Scientist: The target is UPF0102 protein A3A96_03285, from the Parcubacteria group: MTDKKTKWLKIRIFEKTQLLTKFMAKHNETGTIGENIATNFLIKKGFNVICRNYNRKWGELDIVAQKDKVLHFIEVKTVSRSSYGGRFEQEVNNYRPEDNMHPWKIKRLQRVIQTYLLETYKQQETDWQFDLACVFLDQEKRIAKIRFMENIIL

The starting binder is an antibody Fv, with heavy (HC) and light (LC) variable domains: VH: QVQLKESGPGLVAPSQSLSITCTVSGFSLTSHHMHWVRQPPGKGLEWLGMMLGNGLTSYNSALKSRLSISKDNSKSQVFLKMNSLQTDDTAMYYCASEGINYPDSMDYWGQGTSVTVSS VL: DIVMTQSPSSLAMSVGQKVTMNCKSSQSDRGFRGSSLLVAWYQQKPGQSPKLLIYFVSNRASGVPDRFIGSGSGTDFTLTISSVEAEDLADYFCQQDYLLRSTFGGGTKVEIK

Numbering runs sequentially along each chain. What is the site like?

Colleague: It centres on a target helix bearing Lys107, Gln110, Arg111 and Glu119, beside a loop carrying Lys57 and Trp58. HC CDR-H1 and CDR-H2 meet that loop, while HC Glu98 and LC Asp97 both form salt bridges with target Arg111. Every structure and binding change here comes from computation, not measurement.

Scientist: Assume HC p.Asp104Phe is introduced. Is binding predicted to drop?

Colleague: No, it's predicted to rise, and this candidate becomes the parent. The aspartate, in CDR-H3, forms a salt bridge with target Lys107. Phenylalanine gives that up but lies against Lys107, Gln110 and Arg111, and the pose shifts. Long polar side chains have hydrocarbon stems, which probably suit a broad ring.

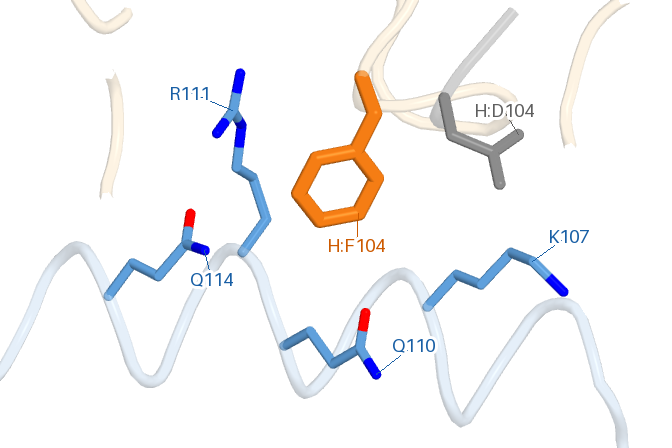
HC p.Asp104Phe, old side chain gray and new orange, with target Lys107, Gln110, Arg111 and Gln114 in blue. Each close-up shows one of several predicted models, with close polar atoms joined by dashes; the description keeps to bonds found in a majority of the models.

Scientist: Claim: a candidate with LC p.Leu38Tyr and LC p.Arg101Gln binds about as well as the parent. True or false?

Colleague: True, as predicted, so the parent stays. In CDR-L1, tyrosine trades leucine's contact with target Lys107 for packing and a hydrogen bond with Gln110. In CDR-L3, glutamine loses arginine's hydrogen bond to target Gln123. Gain and loss may cancel.

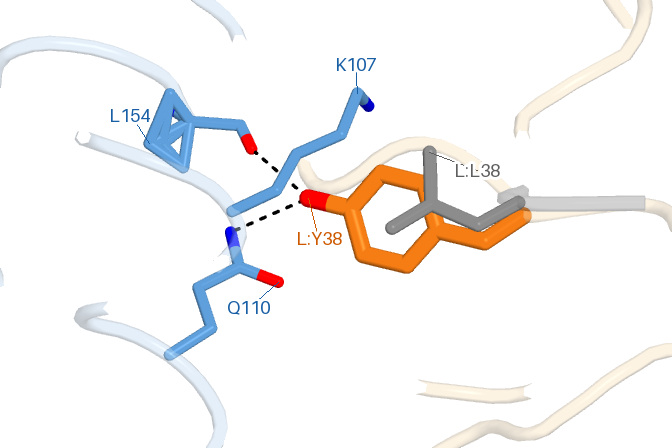
LC p.Leu38Tyr near target Lys107, Gln110 and Leu154, with the old binder laid onto the new pose.

Scientist: Do LC p.Gly31Arg and LC p.Phe32Leu together enhance binding?

Colleague: No, predicted binding is essentially unaltered, and neither is kept. In the parent's CDR-L1, Gly31 grazes target Trp128, and Phe32 rests on Gln110, Ile113 and Trp128. Neither replacement makes steady contact. Why those losses cost so little is unclear.

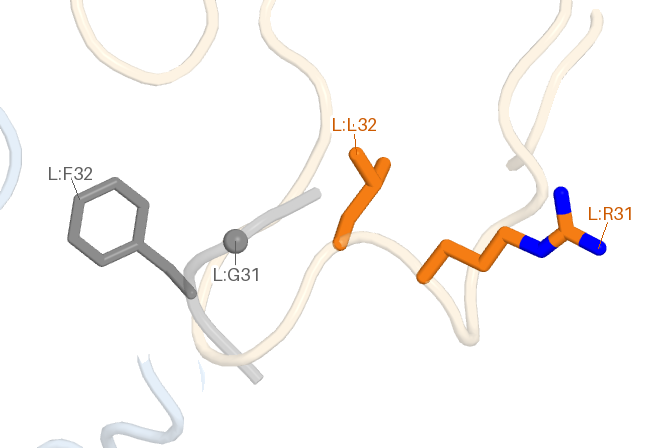
LC p.Gly31Arg and p.Phe32Leu, with the old binder laid onto the new pose and no target residue close enough to draw.

Scientist: Characterise the effect of HC p.Asn54Phe on binding.

Colleague: Strongly unfavourable in the prediction, so it is discarded. The asparagine, in CDR-H2, sits against target Trp58, whereas the candidate has no reliable pose. A bulky ring may not fit there.

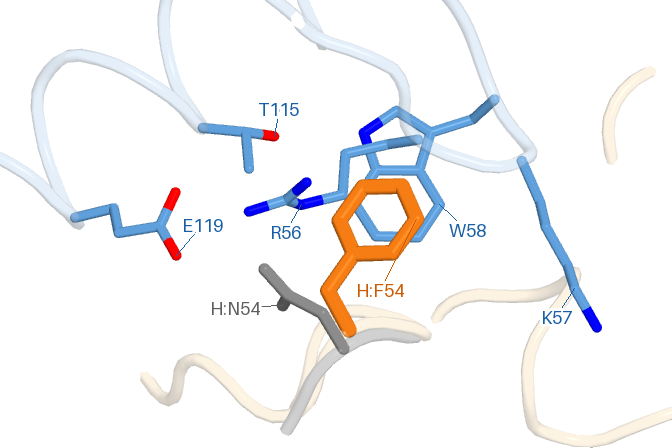
HC p.Asn54Phe laid onto the parent's pose, near target Lys57, Trp58 and Glu119.

Scientist: Do HC p.Asn54Ser and HC p.Glu98Tyr make the binder stickier?

Colleague: No, it's predicted to be far less sticky, and the parent stands. Again the complex cannot be placed with confidence. Serine shortens the side chain beside target Trp58, and tyrosine removes a CDR-H3 charge paired with Arg111. Either could be responsible.

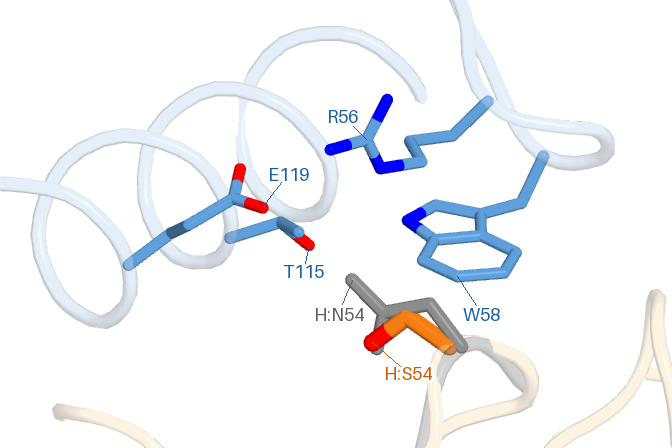
HC p.Asn54Ser laid onto the parent's pose, near target Arg56, Trp58 and Glu119.

Scientist: Could HC p.His33Phe with LC p.Gly34Leu weaken the interaction?

Colleague: Unlikely; the pair is predicted to strengthen it and gives the new parent. In CDR-H1, histidine contacts target Trp58, while phenylalanine reaches both Trp58 and Arg111. In CDR-L1, leucine meets target Gln110 where glycine has no steady partner. Both add nonpolar contact, so the credit cannot be divided.

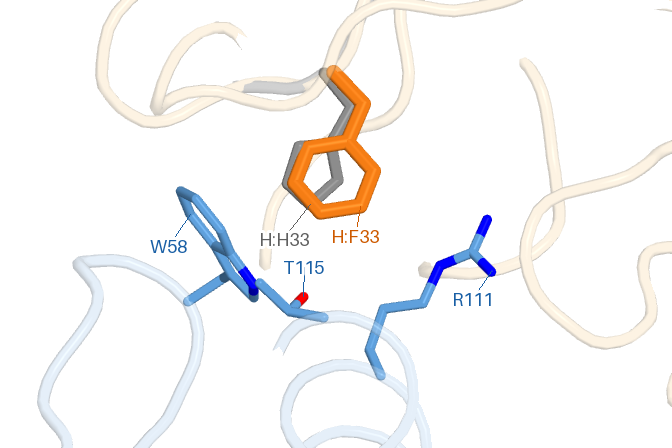
HC p.His33Phe with target Trp58, Arg111 and Thr115.

Scientist: Assume HC p.Phe33Asp and LC p.Asp97Ser are introduced. Is binding predicted to drop?

Colleague: Yes, predicted to drop steeply, with no dependable pose, so both are dropped. They remove the ring against target Trp58 and Arg111, and the CDR-L3 salt bridge to Arg111. A new acid nearby evidently fails to compensate.

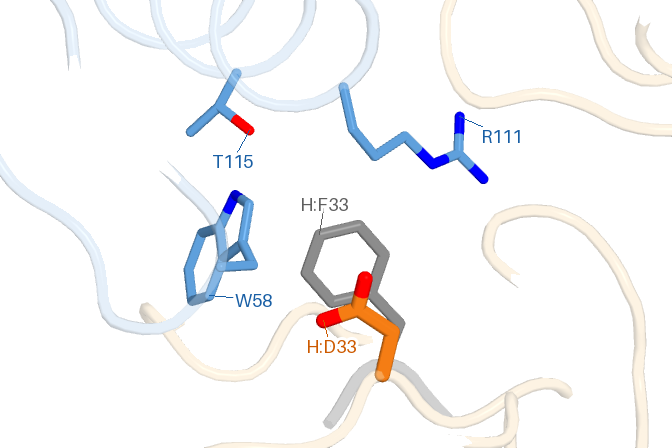
HC p.Phe33Asp laid onto the parent's pose, near target Trp58, Arg111 and Thr115.

Scientist: Claim: HC p.Phe33Leu with LC p.Phe32Tyr binds about as well as the parent. True or false?

Colleague: False; it's predicted to bind far worse and is set aside. Leucine still contacts target Trp58 and Arg111, while tyrosine only brushes Trp128, where LC Phe32 packs. These modest changes don't readily explain so large a loss.

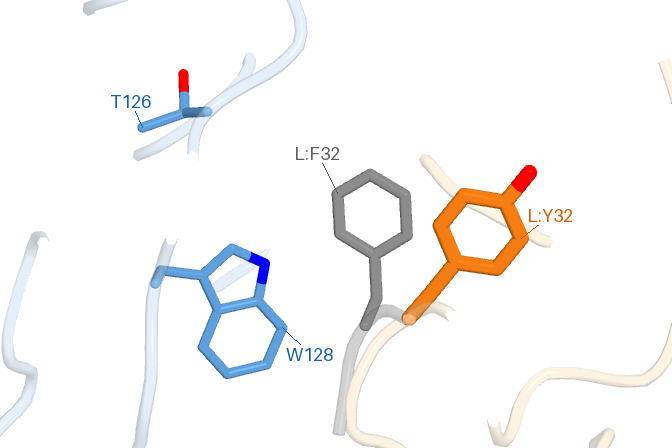
LC p.Phe32Tyr with target Thr126 and Trp128.

Scientist: Does HC p.Gly53Glu with LC p.Leu99Lys enhance binding?

Colleague: No, it reduces predicted binding, and the parent remains. In CDR-L3, lysine swaps a faint contact with target Gln114 for a salt bridge to Glu125. In CDR-H2, glycine skims target Trp58, and glutamate only skims Arg56, Lys57 and Trp58. Meanwhile HC Thr30 and Ser31 lose Lys57, which may outweigh the new bridge.

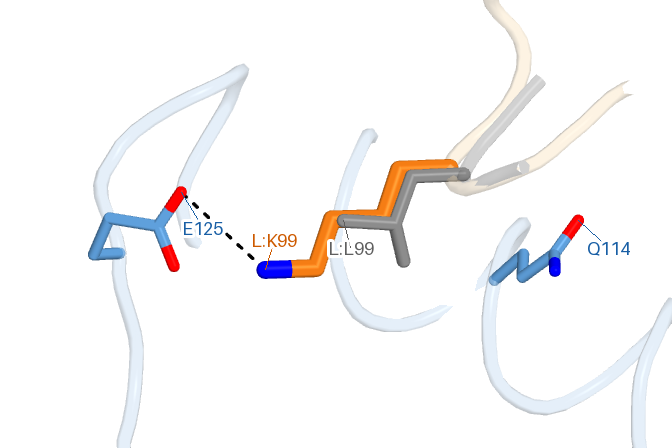
LC p.Leu99Lys with target Gln114 and Glu125.

Scientist: Characterise the effect of HC p.Gly53Asn.

Colleague: Very unfavourable for predicted binding, so glycine stays. Asparagine makes only glancing contact with target Lys57, and neighbouring HC Leu52 and Asn54 both lose Trp58. Glycine's small size or backbone freedom may let this loop settle against the tryptophan.

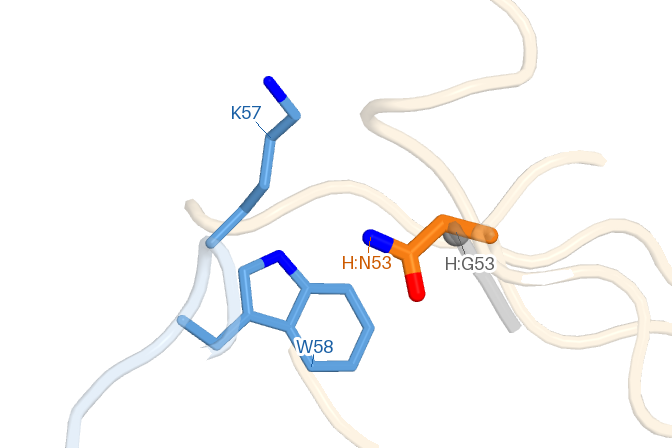
HC p.Gly53Asn with target Lys57 and Trp58.

Scientist: Does HC p.Phe104Leu make the binder stickier?

Colleague: No, less sticky by prediction, so it isn't adopted. Where the ring covers target Lys107, Gln110 and Arg111, leucine hardly reaches Lys107. The pose shifts, and a new salt bridge from HC Glu98 to Lys107 doesn't rescue it. Being hydrophobic seems insufficient without the ring's size and shape.

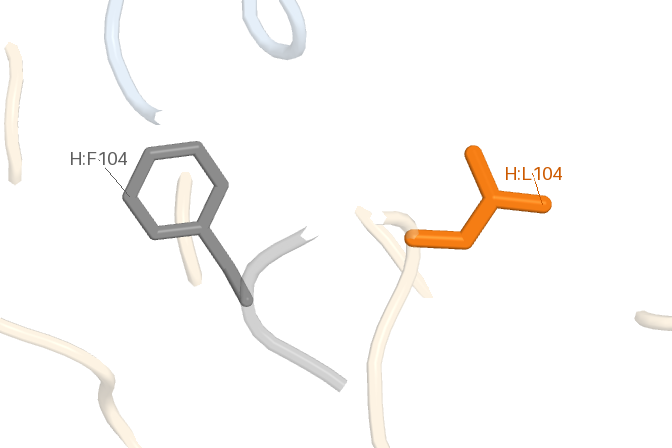
HC p.Phe104Leu, with the old binder laid onto the new pose and no target residue close enough to draw.

Scientist: Could HC p.Phe33Leu alone weaken the interaction?

Colleague: Yes, it's predicted to weaken it greatly, and phenylalanine stays. This substitution is therefore enough for a loss like that seen alongside LC p.Phe32Tyr. Both side chains touch target Trp58 and Arg111, so the contacts don't explain it. Plausibly a flat aromatic face suits tryptophan's ring and arginine's charged group better than a branched chain does.

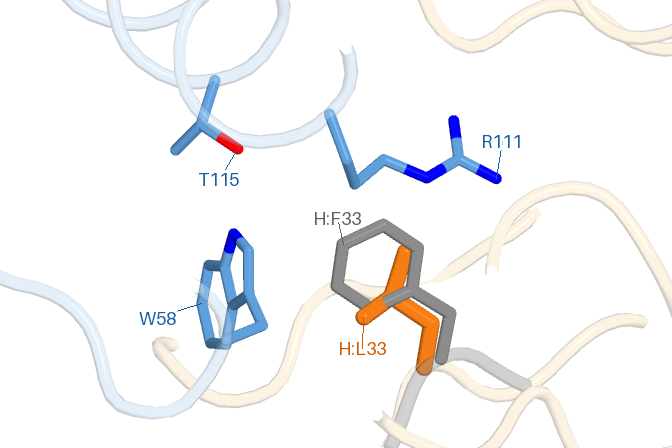
HC p.Phe33Leu with target Trp58, Arg111 and Thr115.

Scientist: Assume HC p.Ser31Asp and HC p.Tyr102Lys are introduced. Is binding predicted to drop?

Colleague: No, it's predicted to rise, making this the parent. In CDR-H1, aspartate turns serine's simple contact with target Lys57 into a salt bridge. Neither residue at CDR-H3 position 102 steadily touches the target, but nearby HC Ile100 gains Lys57 and Trp58. The bridge is an appealing explanation, though lysine could help indirectly.

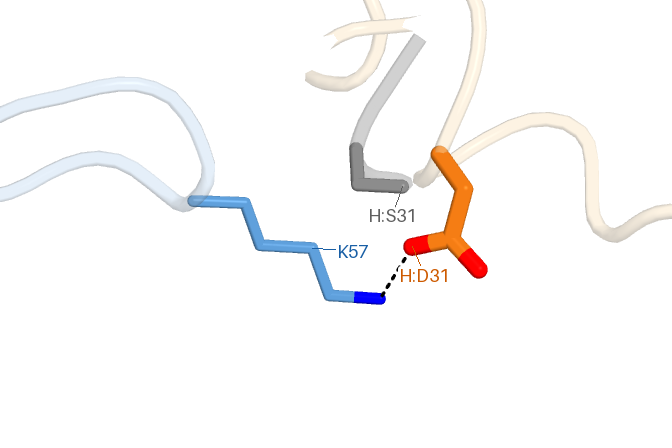
HC p.Ser31Asp with target Lys57.

Scientist: Claim: the LC p.Asp97Leu candidate and the parent bind about equally. True or false?

Colleague: False; predicted binding is much worse, so aspartate is retained. Its salt bridge to target Arg111 gives way to marginal contact from leucine. That arginine probably needs its acidic partner, even with HC Glu98 still present.

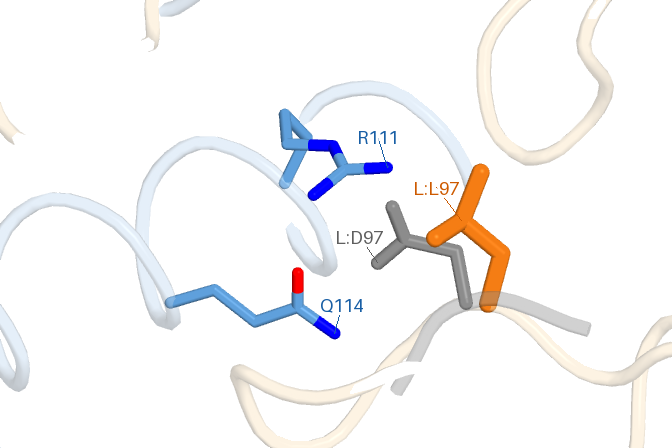
LC p.Asp97Leu with target Arg111 and Gln114.

Scientist: Do HC p.Leu56Gln and LC p.Leu99Ala enhance binding?

Colleague: No, they reduce predicted binding and aren't carried forward. HC Leu56, in CDR-H2, lies on target Leu118 and Glu119, while glutamine keeps only Glu119. LC Leu99 grazes target Gln114 and Leu117, and alanine only Gln114. Both give up contact with a target leucine, which may account for the loss.

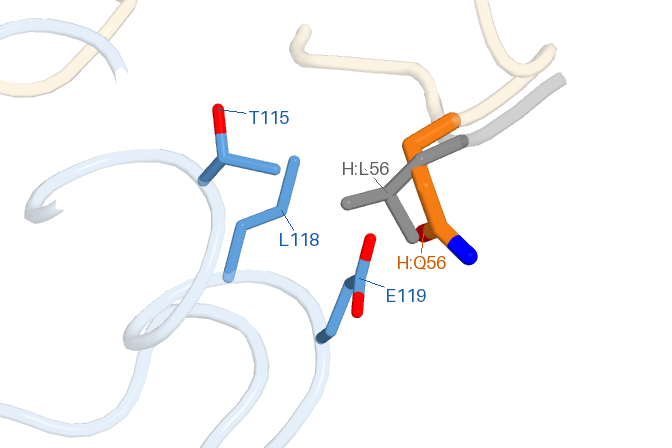
HC p.Leu56Gln with target Thr115, Leu118 and Glu119.

Scientist: Characterise the effect of HC p.Phe104Ser with LC p.Leu34Gly.

Colleague: Unfavourable: predicted binding suffers, and the parent holds. Serine retains just a trace of contact with target Lys107, losing Gln110 and Arg111. Glycine gives up Gln110 and Leu154, merely brushing target Lys7. The pose shifts, and LC Arg33 loses target Trp128 and Asn151. Reduced packing is the likely cause, though neither substitution is isolated.

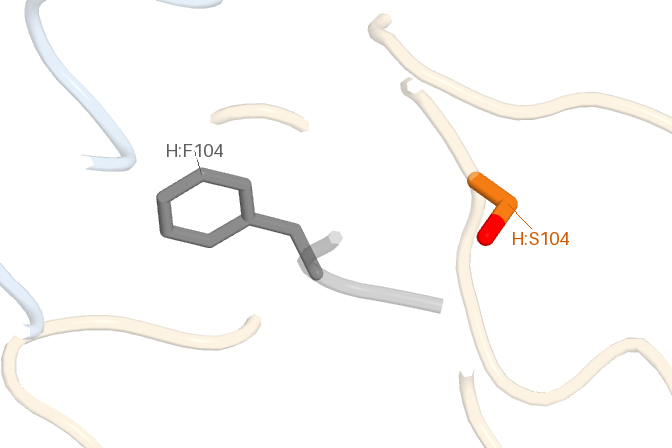
HC p.Phe104Ser, with the old binder laid onto the new pose and no target residue close enough to draw.

Scientist: Does LC p.Gly31Ile make the binder stickier?

Colleague: No, it's predicted to be about equally sticky, so glycine remains. Neither residue holds a steady target contact, so the added bulk probably has nothing to grip.

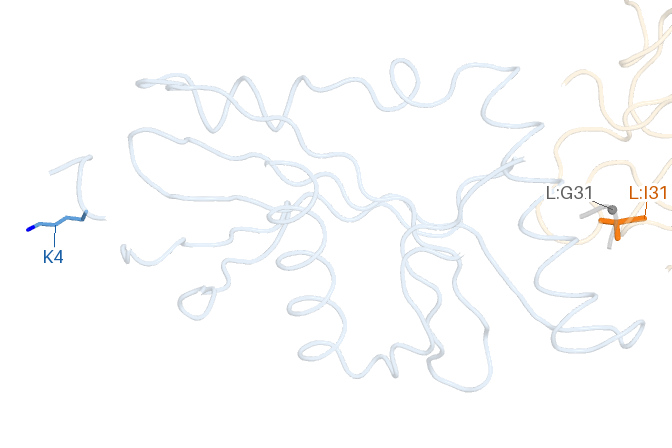
LC p.Gly31Ile with target Lys4.

Scientist: Which design is best overall?

Colleague: The current parent, carrying HC p.Ser31Asp, p.His33Phe, p.Tyr102Lys and p.Asp104Phe, plus LC p.Gly34Leu. It is predicted to bind far better than the starting design, with a confidently modelled interface: VH: QVQLKESGPGLVAPSQSLSITCTVSGFSLTDHFMHWVRQPPGKGLEWLGMMLGNGLTSYNSALKSRLSISKDNSKSQVFLKMNSLQTDDTAMYYCASEGINKPFSMDYWGQGTSVTVSS VL: DIVMTQSPSSLAMSVGQKVTMNCKSSQSDRGFRLSSLLVAWYQQKPGQSPKLLIYFVSNRASGVPDRFIGSGSGTDFTLTISSVEAEDLADYFCQQDYLLRSTFGGGTKVEIK

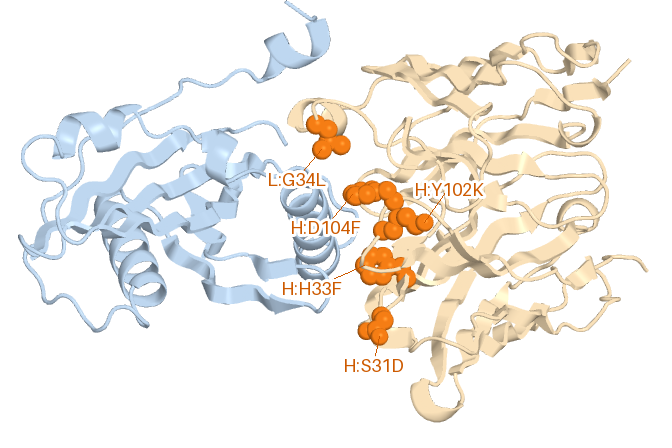
The whole final complex, target pale blue and binder pale orange, with side chains that differ from the start as orange spheres.

Scientist: What does this target want from a binder?

Colleague: The predictions favour aromatic rings and acids around its basic helix. HC Phe33 meets target Trp58 and Arg111, and HC Phe104 covers Lys107, Gln110 and Arg111; leucine replaces neither adequately. Arg111 also pairs with LC Asp97 and HC Glu98, with the clearer evidence for Asp97. Beside target Trp58, the predictions favour keeping HC Gly53 and Asn54.

Paired substitutions give more tentative support to an acid at HC 31 facing target Lys57, and to leucines at HC 56 against Leu118 and LC 34 against Gln110 and Leu154. LC 31 appears tolerant but offers little. Avoid crowding CDR-H2, removing the rings at HC 33 and 104, or stripping Arg111 of its acids, and don't assume a new salt bridge will repay lost packing.